Side-chain replacements in a minibinder against an AraC effector-binding domain

The target is an AraC effector-binding domain-containing protein from Bacillaceae.

Target sequence: MKMNQVEILERDELKLVGFSVNDSLNHIMNNRTVGKLREELFDRKYEVANRKGEGIYLIQIYPDCQWTPDVPYTHIVAAEVTSYGDLPKGMIKHSVPAGRFAKFVHKGPESEIGDTYDVINEYSLRKFDIEYWKDIYALESPNSQIEIYIPVKQDKNRT

Starting binder sequence: QEEEAIKFLEFFINLIESGKLSKDEAAFLIRVAAILKMMTGSSEEIDEKYEKFREKAREYFKQ

Computed backbone of the complex, before any changes:
């Protein structure tokens, strides 16, 4: 049932400019890194050349090994661009290759996003996921929608 | 391993109960807890700790 209702789509390369950290959860929480990067990007997104749209992307890239509070992982918040220009001070570029993705939509406030991740996690293990925040100032609204994309492997046996 | 995942979930419960997290941090932690559970798999104790964390997170956002 769940697999029959999952939207699968092809995405073009996603070009991103924003902030990235590779660090452990212990360091991130002690240094308040997630909140700082999110706030700084929201304040500075207008500096991004060739910015495409008003929304913000979250990319999380998980380690290959067992994840513990001391094992680093990658957290990226960024705006999409049509092409890379000069980077604002402290920002980085990141590209997600073109590929196949399963799309999920979290409907409701960000505080309830765990319900959606519970569904996604039964569908697929993954190395990274992508979130798209259409209205960054309304993430706690009951009417908020967060798009979530996870990579799926190409099935050569389905021709 | 299950033992490490349980420590991780207890760490999350302590963080959310501390009252010191911002809303952004609490929402971030919800994602990470779900991913940790996915990577580890289910057991009676993992499921119990995960559900406790989720209950504490819901309480956090009611205030």
């Amino acid at each position: 049932m769940k697999m029959n209702q999952v939207e699968i789509l092809e995405r073009d390369e996603l070009k991103l400019v924003g902030f990235s950290v590779n660090d452990s959860l212990n360091h991130i929480m002690n240094n308040r890194t997630v909140g700082k990067l999110r706030e700084e990007l929201f304040d500075r997104k207008y500096e991004v050349a060739n910015r495409k749209g008003e929304g913000i992307y979250l990319i999380q890239i998980y380690p290959d090994c067992q994840w513990t509070p001391d094992v680093p992982y990658t957290h990226i918040v960024a705006a999409e661009v049509t092409s890379y220009g000069d980077l604002p001070k402290g920002m980085i570029k990141h590209s997600v290759p073109a590929g196949r993705f399963a799309k999920f939509v979290h409907k409701g406030p960000e505080s309830e996003i765990g319900d959606t991740y519970d569904v996604i996690n039964e569908y697929s293990l993954r190395k990274f996921d992508i979130e798209y925040w259409k209205d960054i100032y309304a993430l706690e609204s009951p009417n908020s929608q967060i798009e979530i994309y996870i990579p799926v492997k190409q099935d050569k046996n389905r021709t | 391993q299950e033992e490490e995942a349980i420590k991780f979930l207890e760490f999350f419960i302590n963080l959310i109960e501390s009252g010191k997290l911002s809303k952004d941090e609490a929402a971030f932690l919800i994602r990470v807890a779900a991913i940790l559970k996915m990577m580890t798999g289910s057991s009676e104790e993992i499921d119990e700790k995960y559900e406790k964390f989720r209950e504490k997170a819901r309480e956090y956002f009611k205030q």

Every structure and binding outcome here comes from computation, not from experiment.

Would the K23V/R31E/A34I mutant bind the target less well than the starting binder? Yes, far less well, by prediction, and no reliable pose emerges. Binder R31 normally forms salt bridges with the target's E110 and E131, so a glutamate there plausibly meets repulsion, although the accompanying replacements may also matter. The starting binder remains the parent sequence, which changes only when a mutant outperforms it.

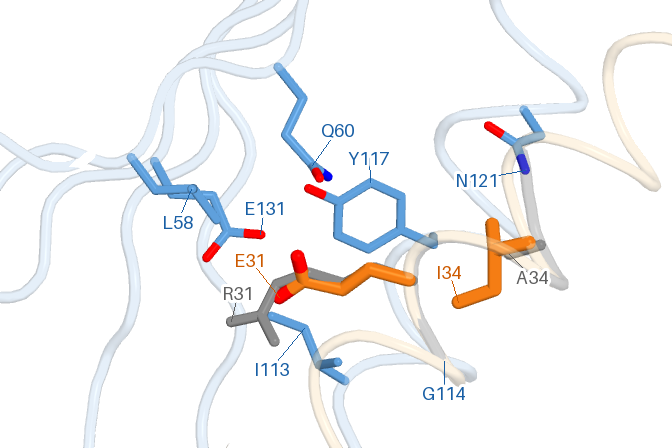
R31E and A34I overlaid on the earlier pose near target Y117, N121 and E131, with old side chains gray, new ones orange and target residues blue. These views use one predicted model apiece and draw its polar contacts as dashes; only those that persist from model to model count as bonds in the text.

Does E25L/F61Y make this a weaker binder? Yes, it is predicted to be weaker. Leucine at binder position 25, in helix 2, still touches the target's R32 but cannot keep the salt bridge. Binder Y61, in helix 3, stays against target S111 and adds E140, apparently without making up the loss.

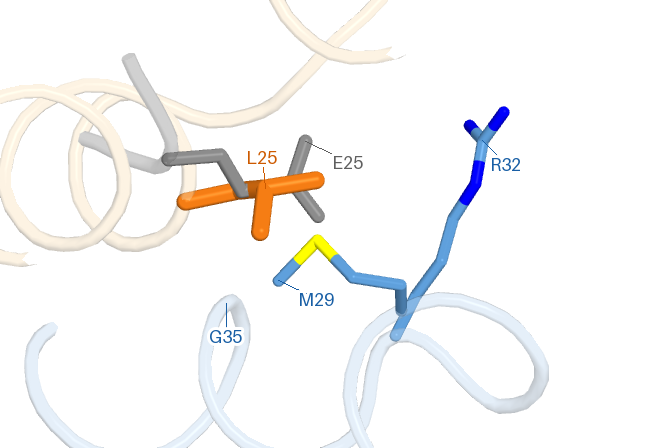
E25L beside target M29, R32 and G35.

Tighter or looser binding after E25L/I30V/A34V? Much looser, in the model. The salt bridge to target R32 goes again, and the shorter binder V30 only grazes target I113. Valine at binder position 34 keeps alanine's contacts, but its branching may crowd helix 2 against target Y117.

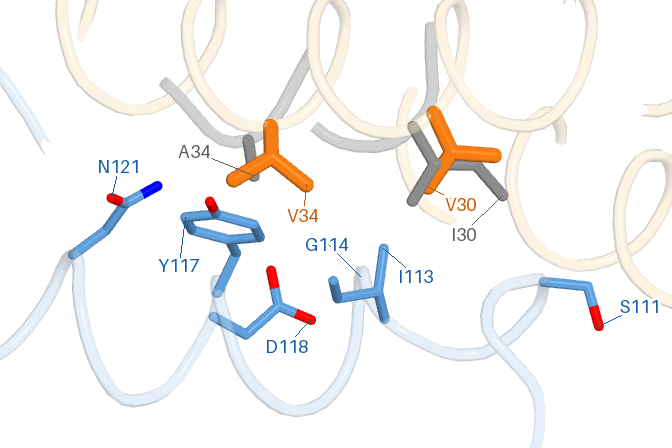
A34V and I30V near target I113, Y117 and N121.

Is D24F/E25H/I30V worth synthesizing if the goal is tighter binding? No, it is expected to bind worse. Binder F24 and H25 still lie against the target's R38 and R32, respectively, but neither forms a salt bridge, and binder V30 loses target I113. Rings seem poor substitutes for acids beside these arginines.

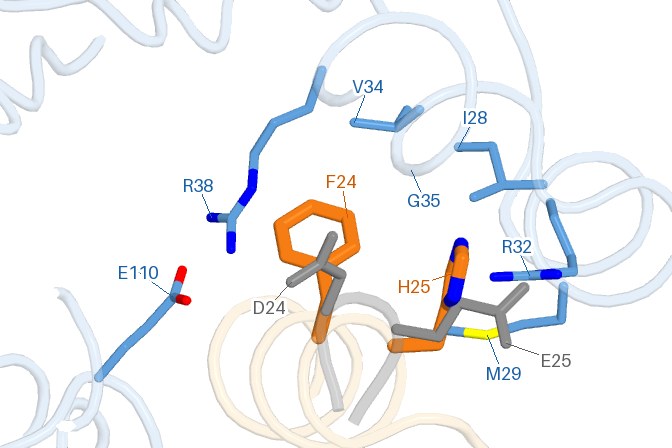
E25H and D24F near target M29, R32 and R38.

Is F8M/I35Y harmful or helpful to the complex? Neither; it is computed to be roughly neutral. In helix 1, binder M8 keeps the target's L25 and P69 but gives up W67 and T68. Binder Y35 keeps target Y62 and trades Y117 for P63 and W67. The changes may offset each other, and neither is kept.

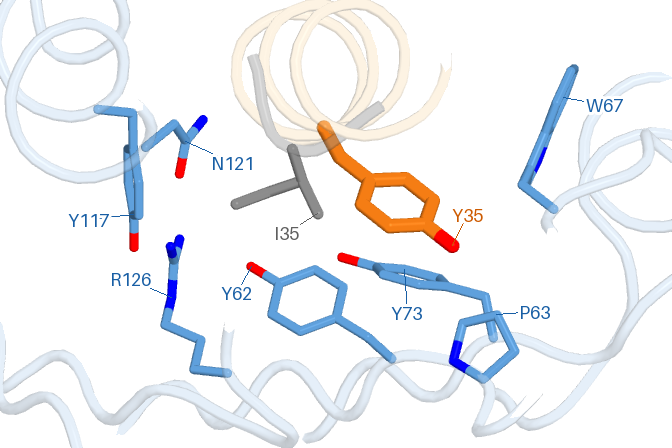
I35Y among target Y62, P63, W67 and Y117.

Could you tell me whether K20E/F28Y/R31Q loses or gains affinity? It loses a great deal of predicted affinity, and the model cannot place it with confidence. In the parent sequence, loop residue K20 makes a backbone hydrogen bond to target R32, and F28 sits among target L25, I28, M29, V34, Y73 and H75. A hydroxyl may disturb that largely hydrophobic pocket, while glutamine removes the charge facing the target's glutamates.

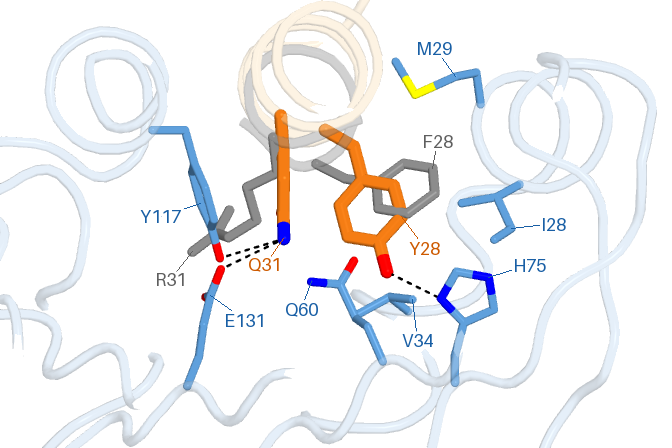
F28Y and R31Q near target I28, V34, H75 and E131.

Would F28Y/R31Y/V32Y bind less well than the parent sequence? Yes, it is modelled as far weaker. Binder Y28 retains only the target's I28 and H75, and binder Y32 leaves target L25 and W67 for Y73. Binder Y31 hydrogen-bonds to target E110 and E131, but these neutral bonds probably cannot stand in for salt bridges.

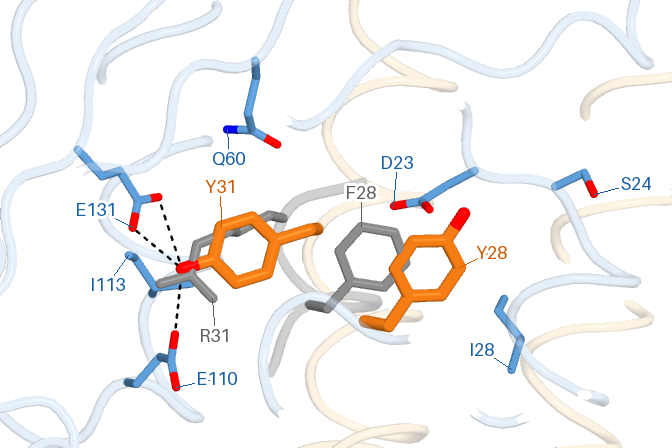
R31Y and F28Y near target I28, E110 and E131.

Does E4Y/R31N/M38S weaken binding? Yes, according to the prediction. Binder Y4 touches target T68 as glutamate did, but the short N31 keeps only a hydrogen bond to target E131. Binder S38 also gives up methionine's packing against target N121, L125 and R126. Both shortened side chains probably leave space unfilled.

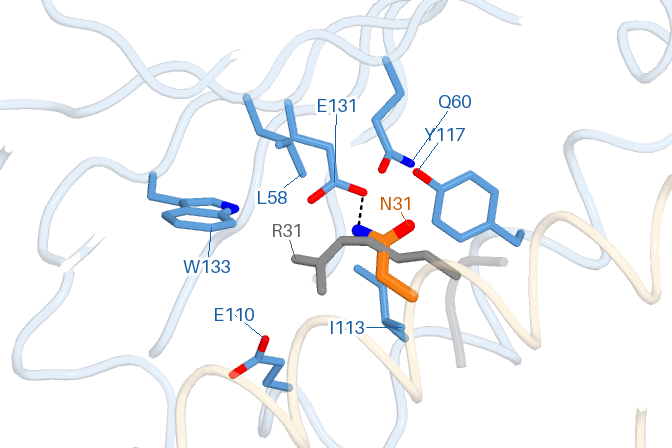
R31N near target E110, Y117 and E131.

Tighter or looser after F8S/K23R? Tighter, by computation. Binder K23, in helix 2, had no lasting contact, whereas arginine forms a salt bridge with the target's E140. Binder S8 keeps only target P69, losing L25, W67 and T68. The new charge pair is the likelier source of the gain, though it is not tested alone. This mutant becomes the parent sequence.

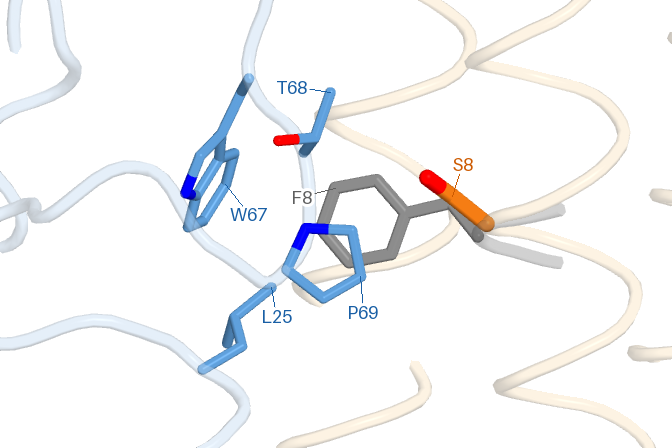
F8S beside target L25, W67, T68 and P69.

Is F28N/T40A/F61M worth making for tighter binding? No, its predicted binding is worse. Binder N28 touches target V34 and hydrogen-bonds to Y73 but leaves most of the pocket unattended, the probable cost. Binder T40 scarcely reached target Q66 before its replacement, and M61 meets target S111 as phenylalanine did.

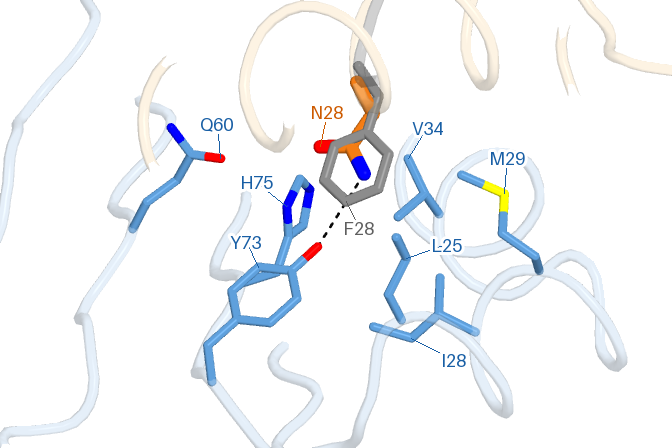
F28N among target L25, M29, V34 and Y73.

Is R23F/F28Y harmful or helpful? Harmful, in the model. Binder F23 rests against target E140 without the salt bridge, and binder Y28 loses the target's L25, I28 and Y73. Either change could be responsible.

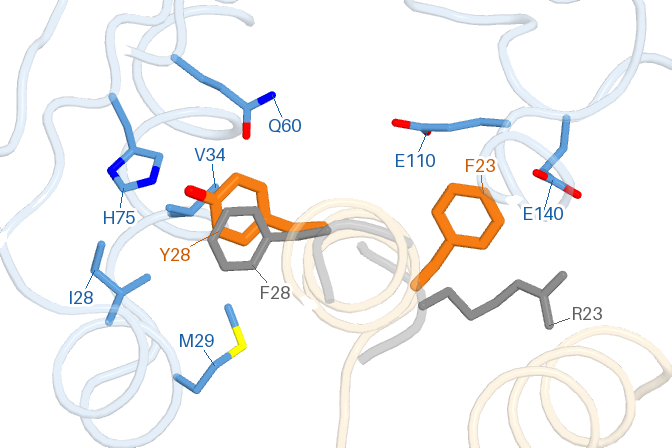
F28Y and R23F near target M29, V34, H75 and E140.

Could you say whether R31E/L36W loses or gains affinity? It is predicted to lose heavily, with no dependable pose. Charge reversal at binder position 31 again puts an acid where target E110 and E131 would be expected to repel it. Binder L36 only brushed target W67, and the effect of the bulkier tryptophan cannot be separated.

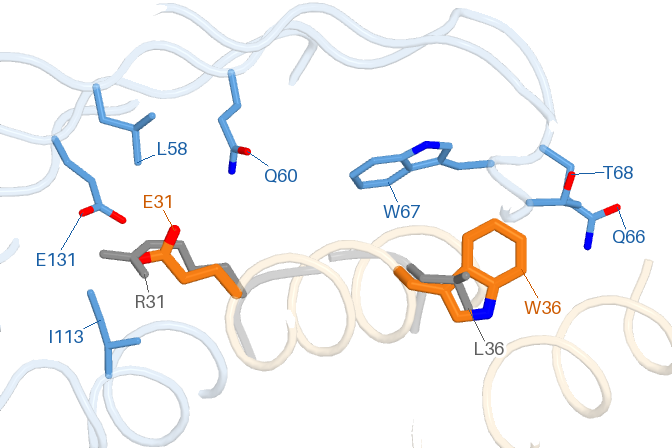
R31E and L36W overlaid on the earlier pose near target W67, I113 and E131.

Would A5S/F11Y/S22D bind less well than the parent sequence? No, it is expected to bind about as well. Binder S5 and Y11 add hydrogen bonds to target Q66 and N26, respectively. Binder D22 forms a salt bridge with target R32, but binder E25 loses its own, and K20 loses its backbone bond. The exchange may simply balance out, and the parent sequence stays.

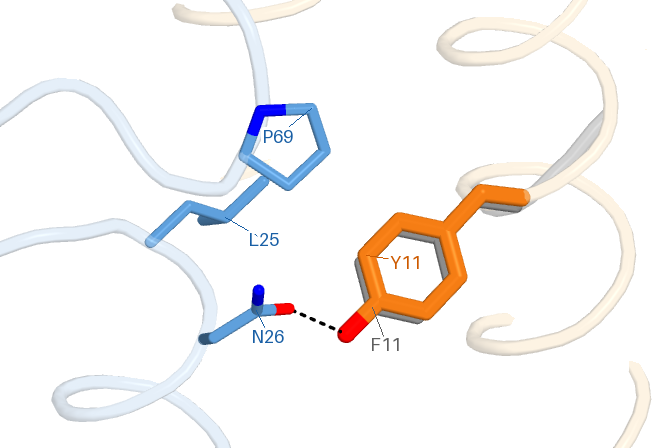
F11Y beside target L25, N26 and P69.

Does Q1S/E25D make a weaker binder? Yes, the computed binding is weaker. Binder S1 loses the backbone hydrogen bond to target Q66. Binder D25 preserves the salt bridge to target R32 and bonds to the backbone of G35, yet binder F11 and F28 lose target P69 and L25, respectively. The right charge alone seems insufficient, perhaps because the shorter acid shifts the binder.

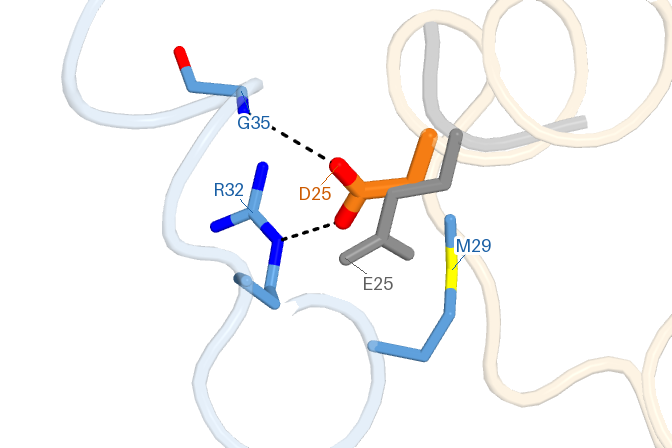
E25D beside target M29, R32 and G35.

Tighter or looser after S8F/A34S/I35A? Tighter, as modelled. The restored binder F8 regains the target's L25, W67 and T68. Binder S34 touches target Y117 and adds a hydrogen bond to N121 alongside the existing backbone one. Binder A35 keeps only target Y62, while binder V32 and L36 gain packing against target Y73 and W67, respectively. Small residues may let helix 2 settle better, but the credit cannot be divided. This becomes the parent sequence.

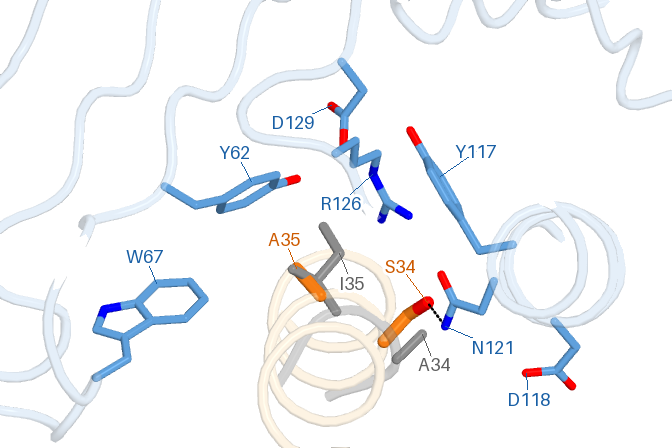
I35A and A34S near target Y62, W67, Y117 and N121.

Is L36I/F61P worth synthesizing for tighter binding? No, it is predicted to bind worse. Binder I36 still meets target W67, and P61 touches target S111 and E140, so the direct contacts do not explain the drop. Proline may disturb helix 3, and binder F8 and F11 lose some packing.

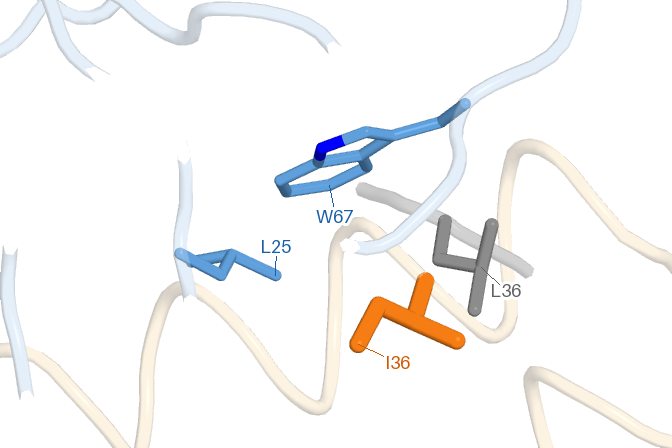
L36I near target L25 and W67.

Is F8Y/S34Q/F61Y harmful or helpful? Very harmful, the prediction says. Binder Y8 holds only target P69, Q34 loses the hydrogen bonds to target N121, and Y61 again adds target E140. Since serine at position 8 was similarly limited in a mutant that improved, the larger residue at 34 is a reasonable suspect.

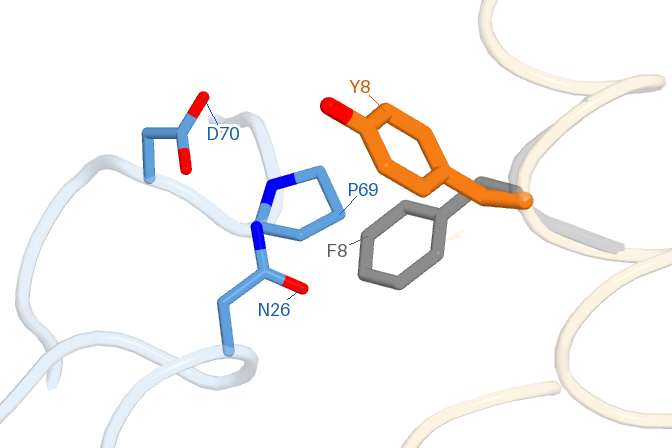
F8Y near target N26, P69 and D70, with the old binder overlaid on the new pose.

Could you tell me whether D24E/A35E loses or gains affinity? It loses much of its computed affinity. Binder E24 touches target R38 but no longer forms the salt bridge. Binder E35 pairs with target R126, yet lies near the like-charged D129 and against Y62 and W67, where burying a charge is probably costly. The mutant is not kept.

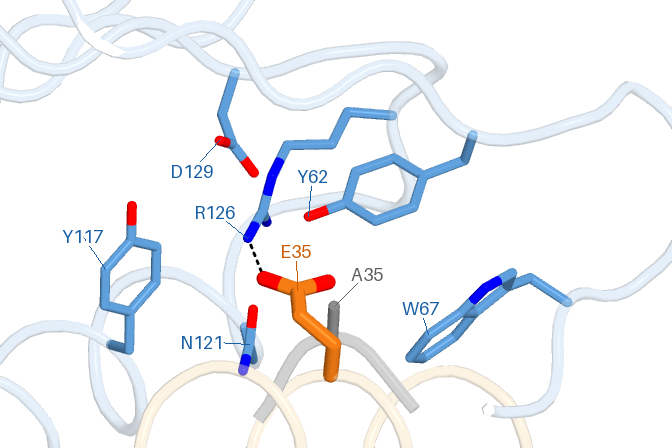
A35E among target Y62, W67, R126 and D129.

The best design overall carries K23R/A34S/I35A, with F8 restored. Its predicted binding is far better than that of the starting binder, and its modelled interface is confident.

Final binder sequence: QEEEAIKFLEFFINLIESGKLSRDEAAFLIRVASALKMMTGSSEEIDEKYEKFREKAREYFKQ

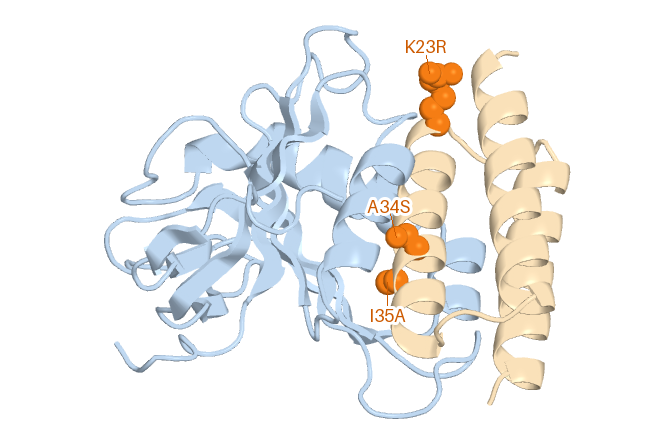
The final complex, with the target pale blue, the binder pale orange and side chains that differ from the start as orange spheres.

The predictions favor a binder anchored through helix 2, with R31 pairing with target E110 and E131 and F28 filling the pocket around target L25, M29, V34 and Y73. Every mutant that alters either residue fares worse, though always with other replacements present. Around these anchors, they favor binder R23 opposite target E140, and binder D24 and E25 opposite target R38 and R32. Binder position 34 seems to need a small residue, such as serine bonding to target N121, while 35 accepts alanine or larger uncharged side chains.

Hydrophobic support in the model comes from binder I30 on target I113, M38 on target L125, L36 and M39 on target W67, and F61 on target S111. Binder F8 covers target W67 and P69 but is more forgiving of change. Binder Y50, R54 and R58, never varied, engage the target's acidic D115 and D118. The predictions argue against acids at binder positions 31 and 35, polar groups at 28, bulk at 34, and trading salt bridges for neutral contacts.